Designing a minibinder against a Rhodobacterales phenylacetic acid degradation protein

The target is a phenylacetic acid degradation protein from Rhodobacterales.

Target sequence: MPTPISTAKRAQIEQSFAAQTMMTTMQAQINELAQGHCVLQCPIVESLRQQHGFGHAALTFALGDVAAGYACLSMIEDGMEVLTAEMKINLLSPCTGGPLRAVGKVVKAGRRLMITQAEVFAHQDGKEVLIALLQGTMVPVPGD

Starting binder sequence: SNPQERFLKAFFAIQKEYELDPEPKGDDNPVEITFRQDLGGDYAILTRTYKDDDGNTVTETYRYDYDDH

Predicted starting complex, target first:
Amino acid sequence: MPTPISTAKRAQIEQSFAAQTMMTTMQAQINELAQGHCVLQCPIVESLRQQHGFGHAALTFALGDVAAGYACLSMIEDGMEVLTAEMKINLLSPCTGGPLRAVGKVVKAGRRLMITQAEVFAHQDGKEVLIALLQGTMVPVPGD
Amino acid sequence: SNPQERFLKAFFAIQKEYELDPEPKGDDNPVEITFRQDLGGDYAILTRTYKDDDGNTVTETYRYDYDDH
């Protein structure tokens, strides 16, 4: 059971999310937010489809990276931001149908490094299908 | 600006510039991408690994310089 976050932390994350123009372009939304846990959803917007009609791998990567990042932000003190030092994605199946759902989690919250995982799901024939796995290393840094 | 957004824009820019299409085509042909950045904010490196049409493992590396964009 994920631990709830404070109202203040939720507002901070939602404001950060709304300020990212990329999230507007993707029509992404936050479905779940808790300590070390973030679920995002988006459609496959037409401008982010590849020439054969599948969602672009960059869309899948972005949704997963952002879910992992906000999972991290949910666990660190106010006034801090999170940088992705490295993100690995294994693309397992084509992104054939939306909506996409990304589940980001903090696996280990160290003082200087946070280790994350994310899973991205698409829809095929009315069923949700795992299309990508992500593993990342995030670094808390002071904000502006 | 949002540092997560800058990282993602770099990822998109590399995909567009080199016309990469990393869609897996079957159970035996996944695509692996590692994308990392210099924490000092100067560059990012994308490495992709996949099997080509002949079944050979291919690894390609691309650099994105933040200062040039």
């Amino acid at each position: 059971m994920p631990t709830p976050i404070s109202t203040a932390k939720r507002a901070q994350i939602e404001q950060s999310f709304a300020a990212q123009t990329m999230m507007t372009t993707m029509q992404a939304q936050i479905n779940e937010l808790a300590q070390g846990h973030c679920v995002l959803q988006c459609p496959i917007v037409e401008s982010l489809r590849q020439q054969h009609g599948f969602g672009h791998a960059a869309l899948t990567f972005a949704l997963g990276d952002v879910a992992a990042g906000y999972a991290c932000l949910s666990m660190i003190e106010d006034g801090m931001e999170v940088l992705t030092a490295e993100m690995k994605i294994n693309l397992l199946s084509p992104c054939t149908g939306g909506p996409l759902r990304a589940v980001g989690k903090v696996v280990k919250a160290g003082r200087r490094l946070m280790i994350t995982q994310a899973e991205v799901f698409a829809h095929q024939d009315g069923k949700e299908v795992l299309i990508a796995l992500l593993q990342g290393t995030m670094v808390p840094v002071p904000g502006d | 600006s949002n540092p997560q957004e800058r990282f993602l824009k770099a990822f998109f820019a590399i995909q567009k510039e080199y016309e990469l299409d990393p869609e897996p085509k079957g159970d035996d042909n996944p695509v692996e991408i590692t994308f990392r950045q210099d924490l000092g904010g100067d560059y990012a490196i994308l490495t992709r690994t996949y099997k080509d049409d002949d079944g050979n493992t291919v690894t390609e590396t691309y650099r994105y310089d933040y200062d040039d964009h």

All structures and binding effects described here come from computational prediction, with no laboratory measurement behind them.

1. The first candidate puts F11Y and I33V into the starting binder, our initial template, and the modelled interface deteriorates. Tyr11, on the binder's helix, still meets target Ala58 and Phe61, while Val33, on its first strand, keeps the backbone hydrogen bond to target Ile89. The added hydroxyl or the smaller strand residue may suit these nonpolar partners less well, but the contacts do not settle it.

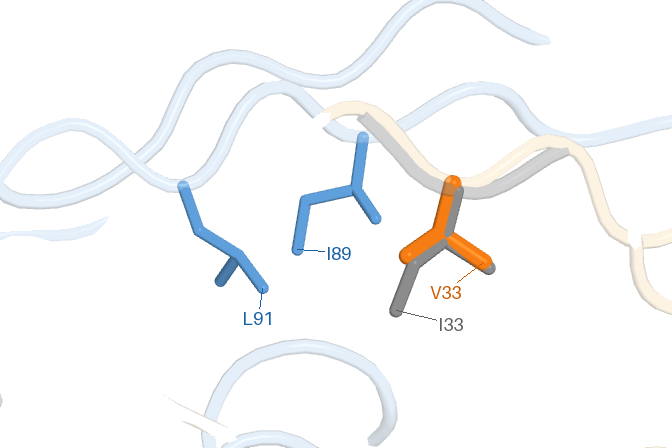
I33V near target Ile89 and Leu91, with the old side chain gray, the new one orange and target residues blue. Throughout, dashed lines are the polar contacts of just the one model drawn; the description keeps to bonds found in a majority of the models.

2. With N2Q and P30R, the modelled interface is about the same. At the start of the helix, Gln2 gives up the hydrogen bond to target Ser16 and the contact with target Gln20, while loop residue Arg30 reaches target Leu92. These changes may cancel or simply matter little, and the template stays.

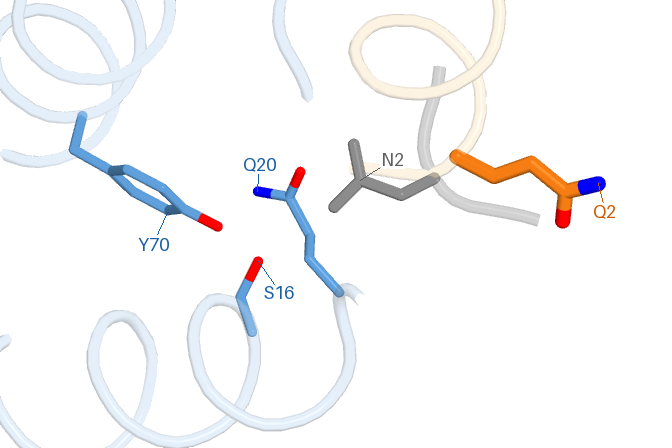
N2Q beside target Ser16, Gln20 and Tyr70.

3. E23S and F35L leave the modelled interface essentially unchanged and are not kept. In the binder's loop, Glu23 rests against target Gln50, which the shorter serine only grazes. On the strand, Leu35 preserves both the contact with target Phe61 and the backbone bond to target Met87, suggesting that an aromatic ring is optional here.

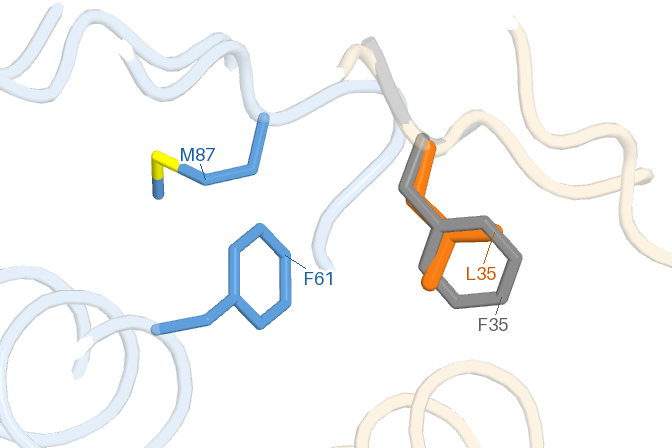
F35L with target Phe61 and Met87.

4. Combining P3Y, F11M and P24W makes the modelled interface deteriorate. Binder Tyr3 trades target Glu81 for Val141, Met11 adds target Ala62, and Trp24 spreads from the loop onto target Phe54 and Pro94. Meanwhile, binder Glu5 loses its hydrogen bond to the backbone of target Met22. That loss or the missing ring at position 11 may outweigh the wider coverage.

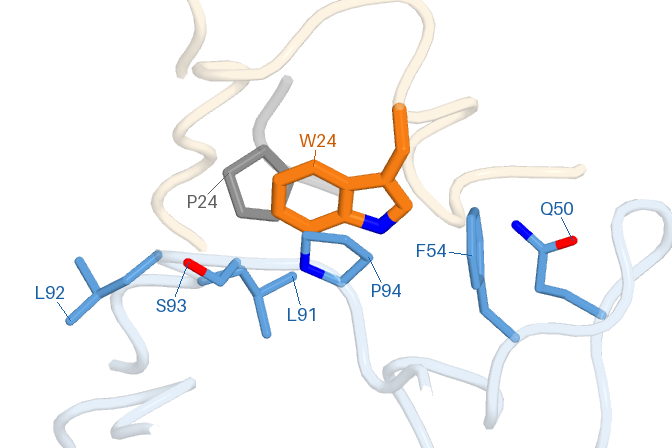
P24W among target Phe54, Leu91, Leu92, Ser93 and Pro94, with the old binder overlaid on the new pose.

5. After N2D and E23D, the modelled interface holds steady. Binder Asp2 loses the hydrogen bond to target Ser16 and scarcely reaches target Gln20, whereas Asp23 turns a simple contact with target Gln50 into a hydrogen bond. Exchanging these polar interactions brings no predicted advantage, so the template stands.

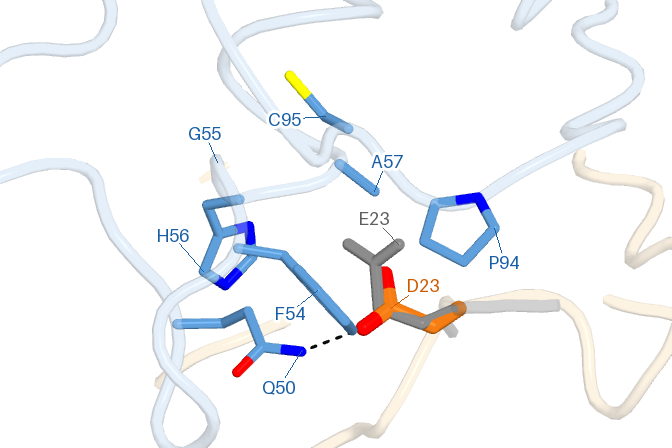
E23D near target Gln50, Gly55, Ala57 and Pro94.

6. This candidate carries L8M, K9N and I33M, and its modelled interface is comparable to the template's. On the helix, Met8 keeps target Met22 and Ala62 but exchanges Phe61 and Asp65 for Met23 and Val66. Binder Asn9 largely withdraws from target Met22, and Met33 still lies against target Ile89. Flexible, nonpolar methionine seems an adequate stand-in at both sites, but nothing is carried forward.

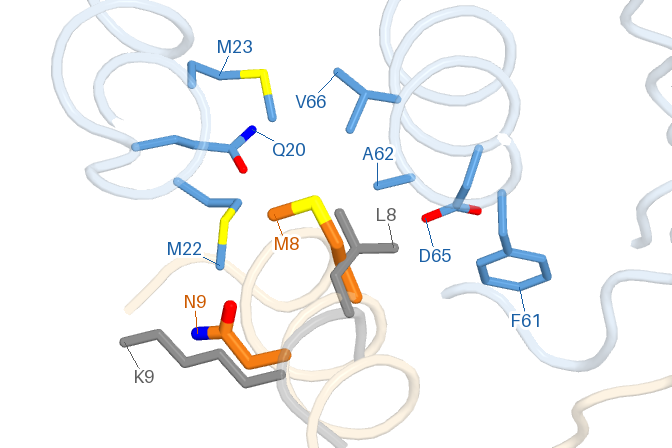
L8M and K9N with target Met22, Met23, Phe61, Ala62, Asp65 and Val66.

7. With E5T, F11V and R36N, the modelled interface deteriorates sharply. Binder Glu5 hydrogen-bonds to target Thr21 and to the backbone of Thr21 and Met22; threonine, apparently too short, loses all of this. Binder Val11 retains target Phe61 but not Ala58, while Asn36 stays against target Glu86. The shortened helix side chains are the likelier causes, though neither is tested alone.

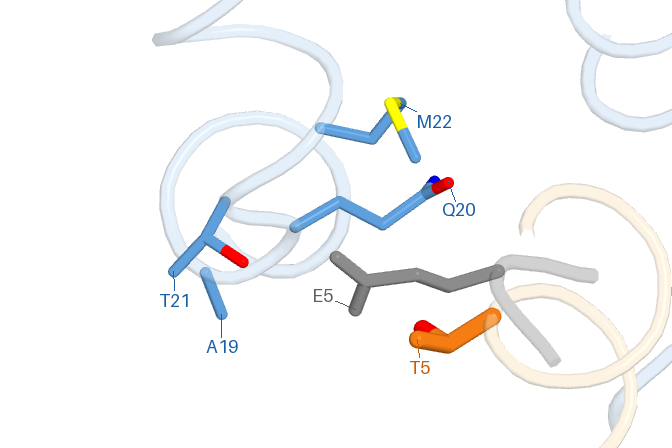
E5T beside target Gln20, Thr21 and Met22.

8. F7W, I33R and F35L together cause the modelled interface to deteriorate. On the helix, Trp7 keeps target Phe61 and Thr84 and gains a hydrogen bond to target Asp65. Binder Arg33 maintains backbone pairing with target Ile89 but loses the side-chain packing, while Leu35 keeps its partners. A charge beside a nonpolar target residue, or the bulk of tryptophan, could be responsible.

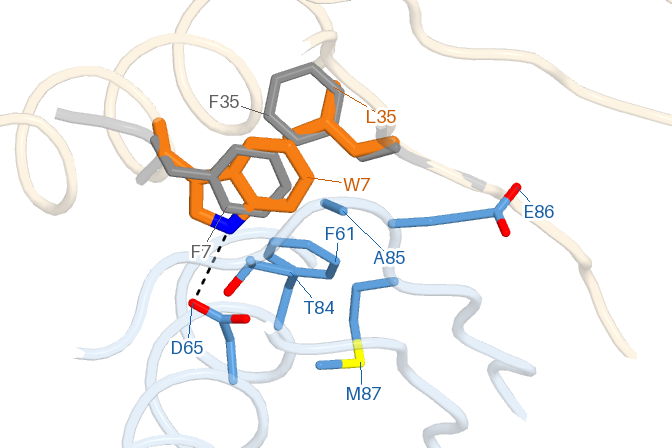
F7W and F35L among target Phe61, Asp65, Thr84, Glu86 and Met87.

9. When F7K accompanies F35L, the modelled interface deteriorates. Binder Lys7 forms a salt bridge with target Asp65 and a hydrogen bond with target Thr84, yet neither it nor Leu35 now touches target Phe61. Since Leu35 is tolerated in candidate 3, a reasonable inference is that lysine's polar bonds cannot replace hydrophobic cover over that ring.

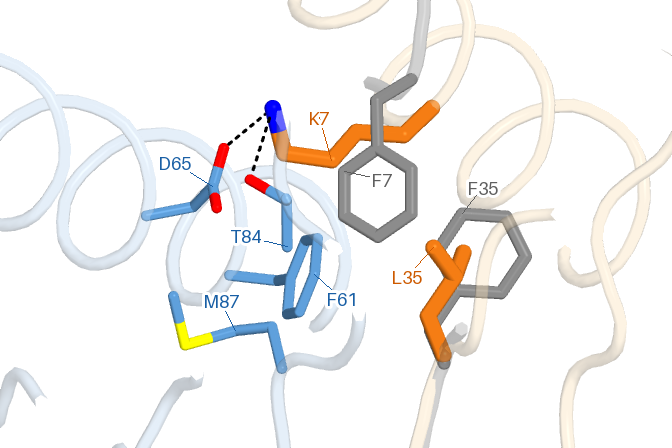
F7K and F35L with target Phe61, Asp65, Thr84 and Met87.

10. Q15A, N29S and F35L make little difference to the modelled interface, and the template is retained. Helix residue Ala15 only brushes target His56, where glutamine made fuller contact, and loop position 29 has no lasting partner either way. Binder Leu35 again sits against target Phe61. The glutamine at position 15 appears to contribute little.

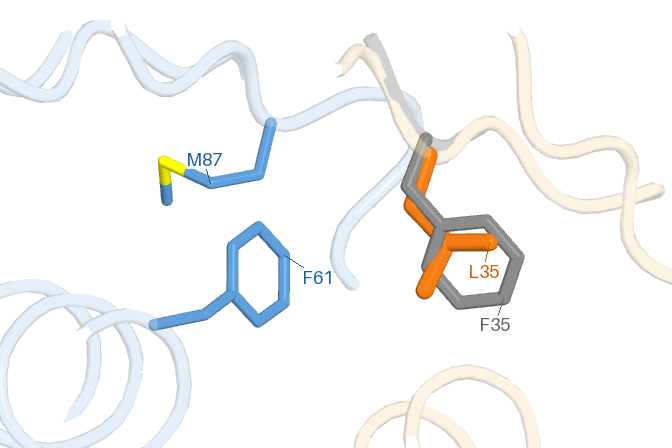
F35L next to target Phe61 and Met87.

11. The substitutions are L8H, D21L and I33T, and the modelled interface deteriorates. Binder His8 hydrogen-bonds to target Asp65 but leaves target Met22. Loop position 21 remains at the fringe, and Thr33 keeps both backbone and side-chain contact with target Ile89. Greater polarity beside Ile89 is one possible cost, but the three effects cannot be separated.

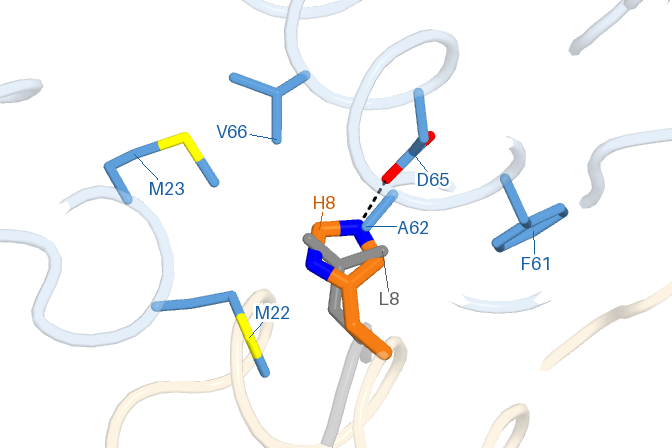
L8H amid target Met22, Phe61, Ala62 and Asp65.

12. With L8D, P22F and F35L, the modelled interface stays roughly level, so the template does not change. Binder Asp8 loses target Phe61 and brings a negative charge close to target Asp65, while Phe22 and Leu35 keep their predecessors' partners. New contacts, including a hydrogen bond from binder Gln4 to target Asp65, may offset the expected repulsion. Position 8 looks more forgiving than its surroundings suggest.

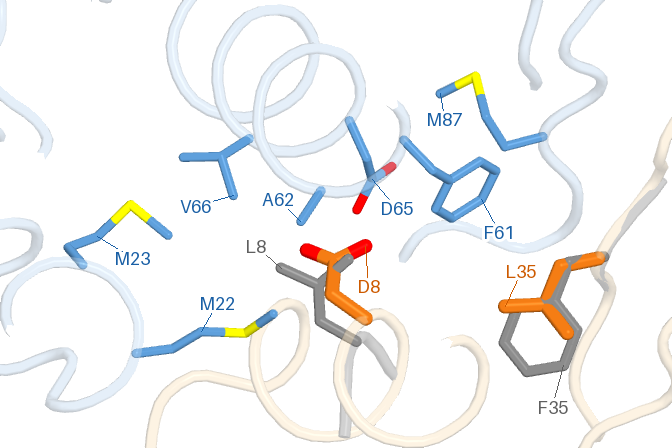
L8D and F35L near target Met22, Phe61, Ala62, Asp65 and Met87.

13. Pairing E23S with T34I improves the modelled interface, and this candidate becomes the template. On the strand, Thr34 touches only target Glu86, whereas isoleucine also reaches target Lys88, plausibly lying along the nonpolar stems of both. Binder Ser23 mostly releases target Gln50, which now hydrogen-bonds to binder Asp21. E23S brings no gain in candidate 3, which points toward Ile34, although neither substitution is tested alone.

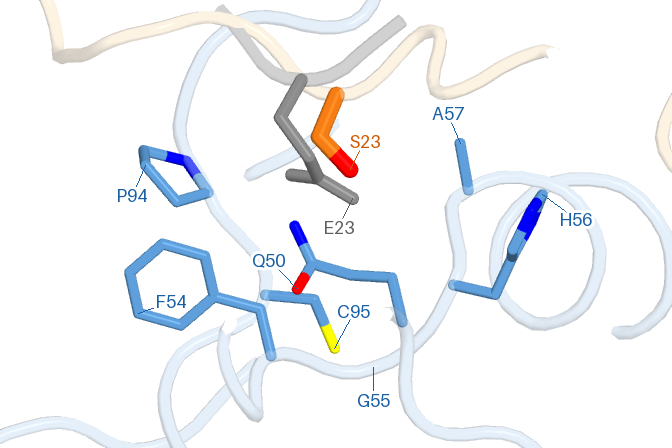
E23S near target Gln50, Gly55 and Ala57.

14. F11L and S23M go into the new template, and the modelled interface deteriorates severely. Binder Leu11 shifts from target Ala58 to Ala62 while keeping Phe61, but its helix neighbours Phe7 and Leu8 both lose that ring. Binder Met23 reaches target Pro94, and Asp21 loses its bond to target Gln50. Phe11 may help seat the whole helix, though the loop change could also contribute.

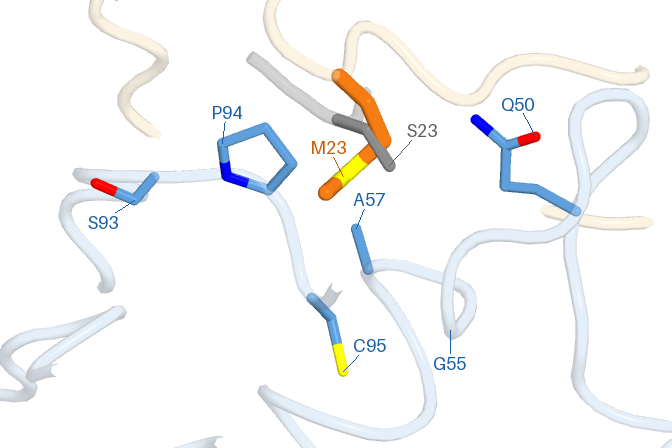
S23M beside target Gln50, Ser93 and Pro94.

15. Under Q4F and F11D, the modelled interface deteriorates greatly. On the helix, Phe4 touches target Gln20, Gly69 and Tyr70 but cannot reproduce glutamine's hydrogen bonds to target Gln20 and the Asp65 backbone. Binder Asp11 remains against target Ala58 and Phe61, where shielding a carboxylate from water is probably costly. Keeping the same neighbours need not mean keeping a favorable interaction.

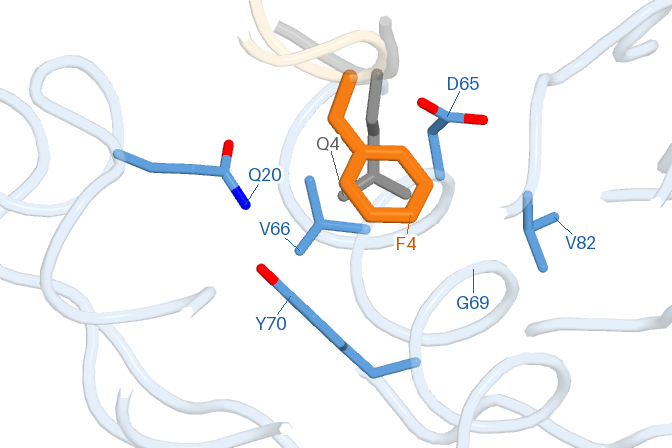
Q4F with target Gln20, Asp65, Gly69 and Tyr70.

16. L8V and F12M leave the modelled interface much as it is, and neither is adopted. Binder Val8 retains target Ala62 and Asp65 but no longer reaches Met22 or Phe61. One helical turn along, Met12 keeps target Met22 and Ala58 and drops Ala62. Both positions seem to tolerate smaller nonpolar side chains.

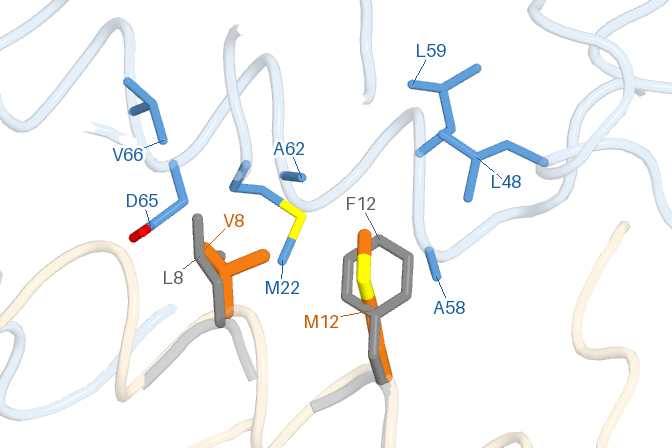
L8V and F12M among target Met22, Ala58, Ala62 and Asp65.

17. This candidate introduces E5A and Q37A, and the modelled interface deteriorates steeply. Binder Ala5 loses the entire hydrogen-bond network around target Thr21 and Met22. On the strand, Ala37 still pairs with target Ala85 but has no amide side chain to bond to the backbone of target Thr84. Together with candidate 7, this suggests that Glu5 is an anchor, and Gln37 may be another.

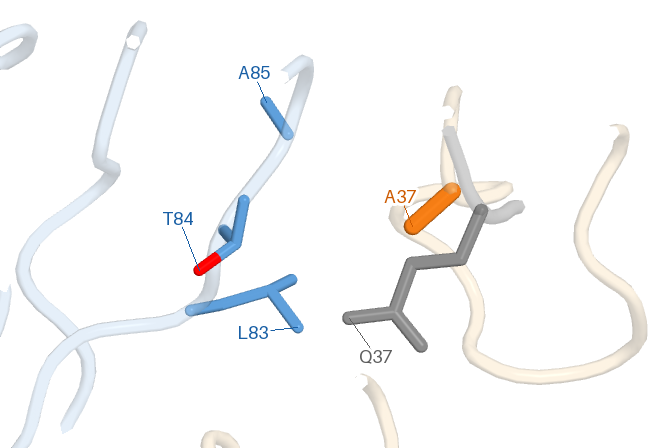
Q37A beside target Leu83, Thr84 and Ala85.

18. With V31I and Q37N, the modelled interface deteriorates. At opposite ends of the binder strand, Ile31 keeps its interactions with target Leu91, and Asn37 keeps the hydrogen bonds to target Thr84 and Ala85. Binder Pro3 does lose target Leu83, but the contacts offer no clear explanation.

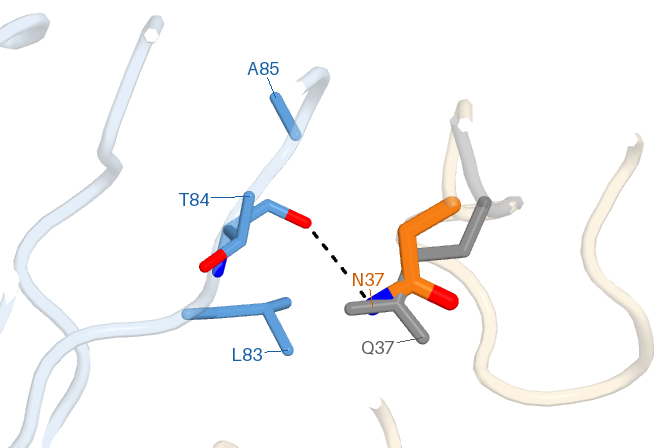
Q37N with target Leu83, Thr84 and Ala85.

19. P3Y, Q15Y and E32T improve the modelled interface, and all three enter the template. Binder Tyr3 lies against target Leu83 and Val141, and Tyr15 extends from target His56 to Ala57, which also gains a backbone hydrogen bond with binder Pro22. On the strand, Thr32 gives up the salt bridge to target Lys88 but still touches it and hydrogen-bonds to target Asn90. The tyrosines may seat the helix better, but the credit belongs to the set, especially as P3Y also appears in the poorer candidate 4.

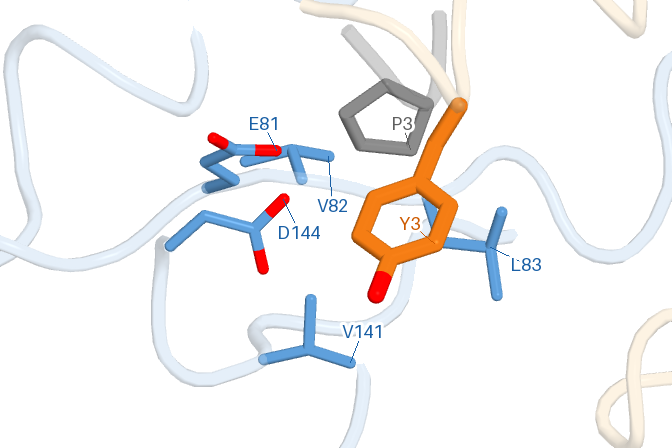
P3Y near target Glu81, Leu83 and Val141.

The best predicted design is candidate 19, which differs from the start by P3Y, Q15Y, E23S, E32T and T34I and has a confidently modelled interface.

Final binder sequence: SNYQERFLKAFFAIYKEYELDPSPKGDDNPVTIIFRQDLGGDYAILTRTYKDDDGNTVTETYRYDYDDH

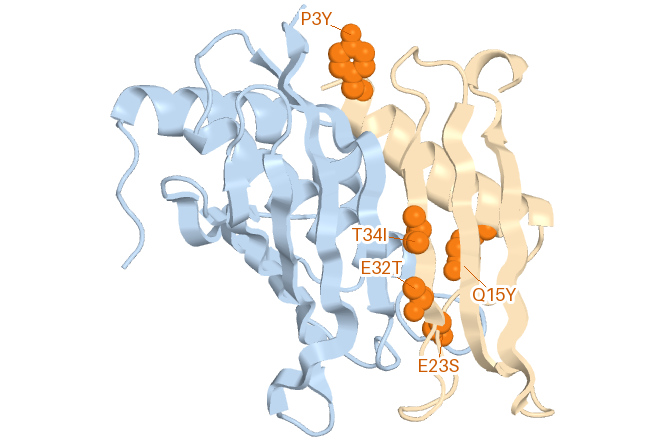
The whole final complex, with the target pale blue, the binder pale orange and side chains that differ from the start as orange spheres.

The predictions favor a binder that lays a helix over target Ala58 and Phe61 and pairs a strand with the target backbone from Ala85 to Leu91. On the helix, they favor phenylalanine at positions 7 and 11: every candidate replacing either fares worse, though always with other substitutions present. They also favor the reach and hydrogen bonding of Glu5 at target Thr21. Binder positions 2, 8 and 12 appear more permissive.

On the binder strand, the predictions favor Val31, a sizeable nonpolar residue such as isoleucine or methionine at 33, phenylalanine or leucine at 35, and Gln37 for bonding to the target backbone. The computed gains come in sets: Ile34 with Ser23, and Tyr3 and Tyr15 with Thr32.

The predictions argue against shortening binder positions 5 or 37, placing charge at 7, 11 or 33, and giving up hydrophobic cover of target Phe61 in exchange for a salt bridge.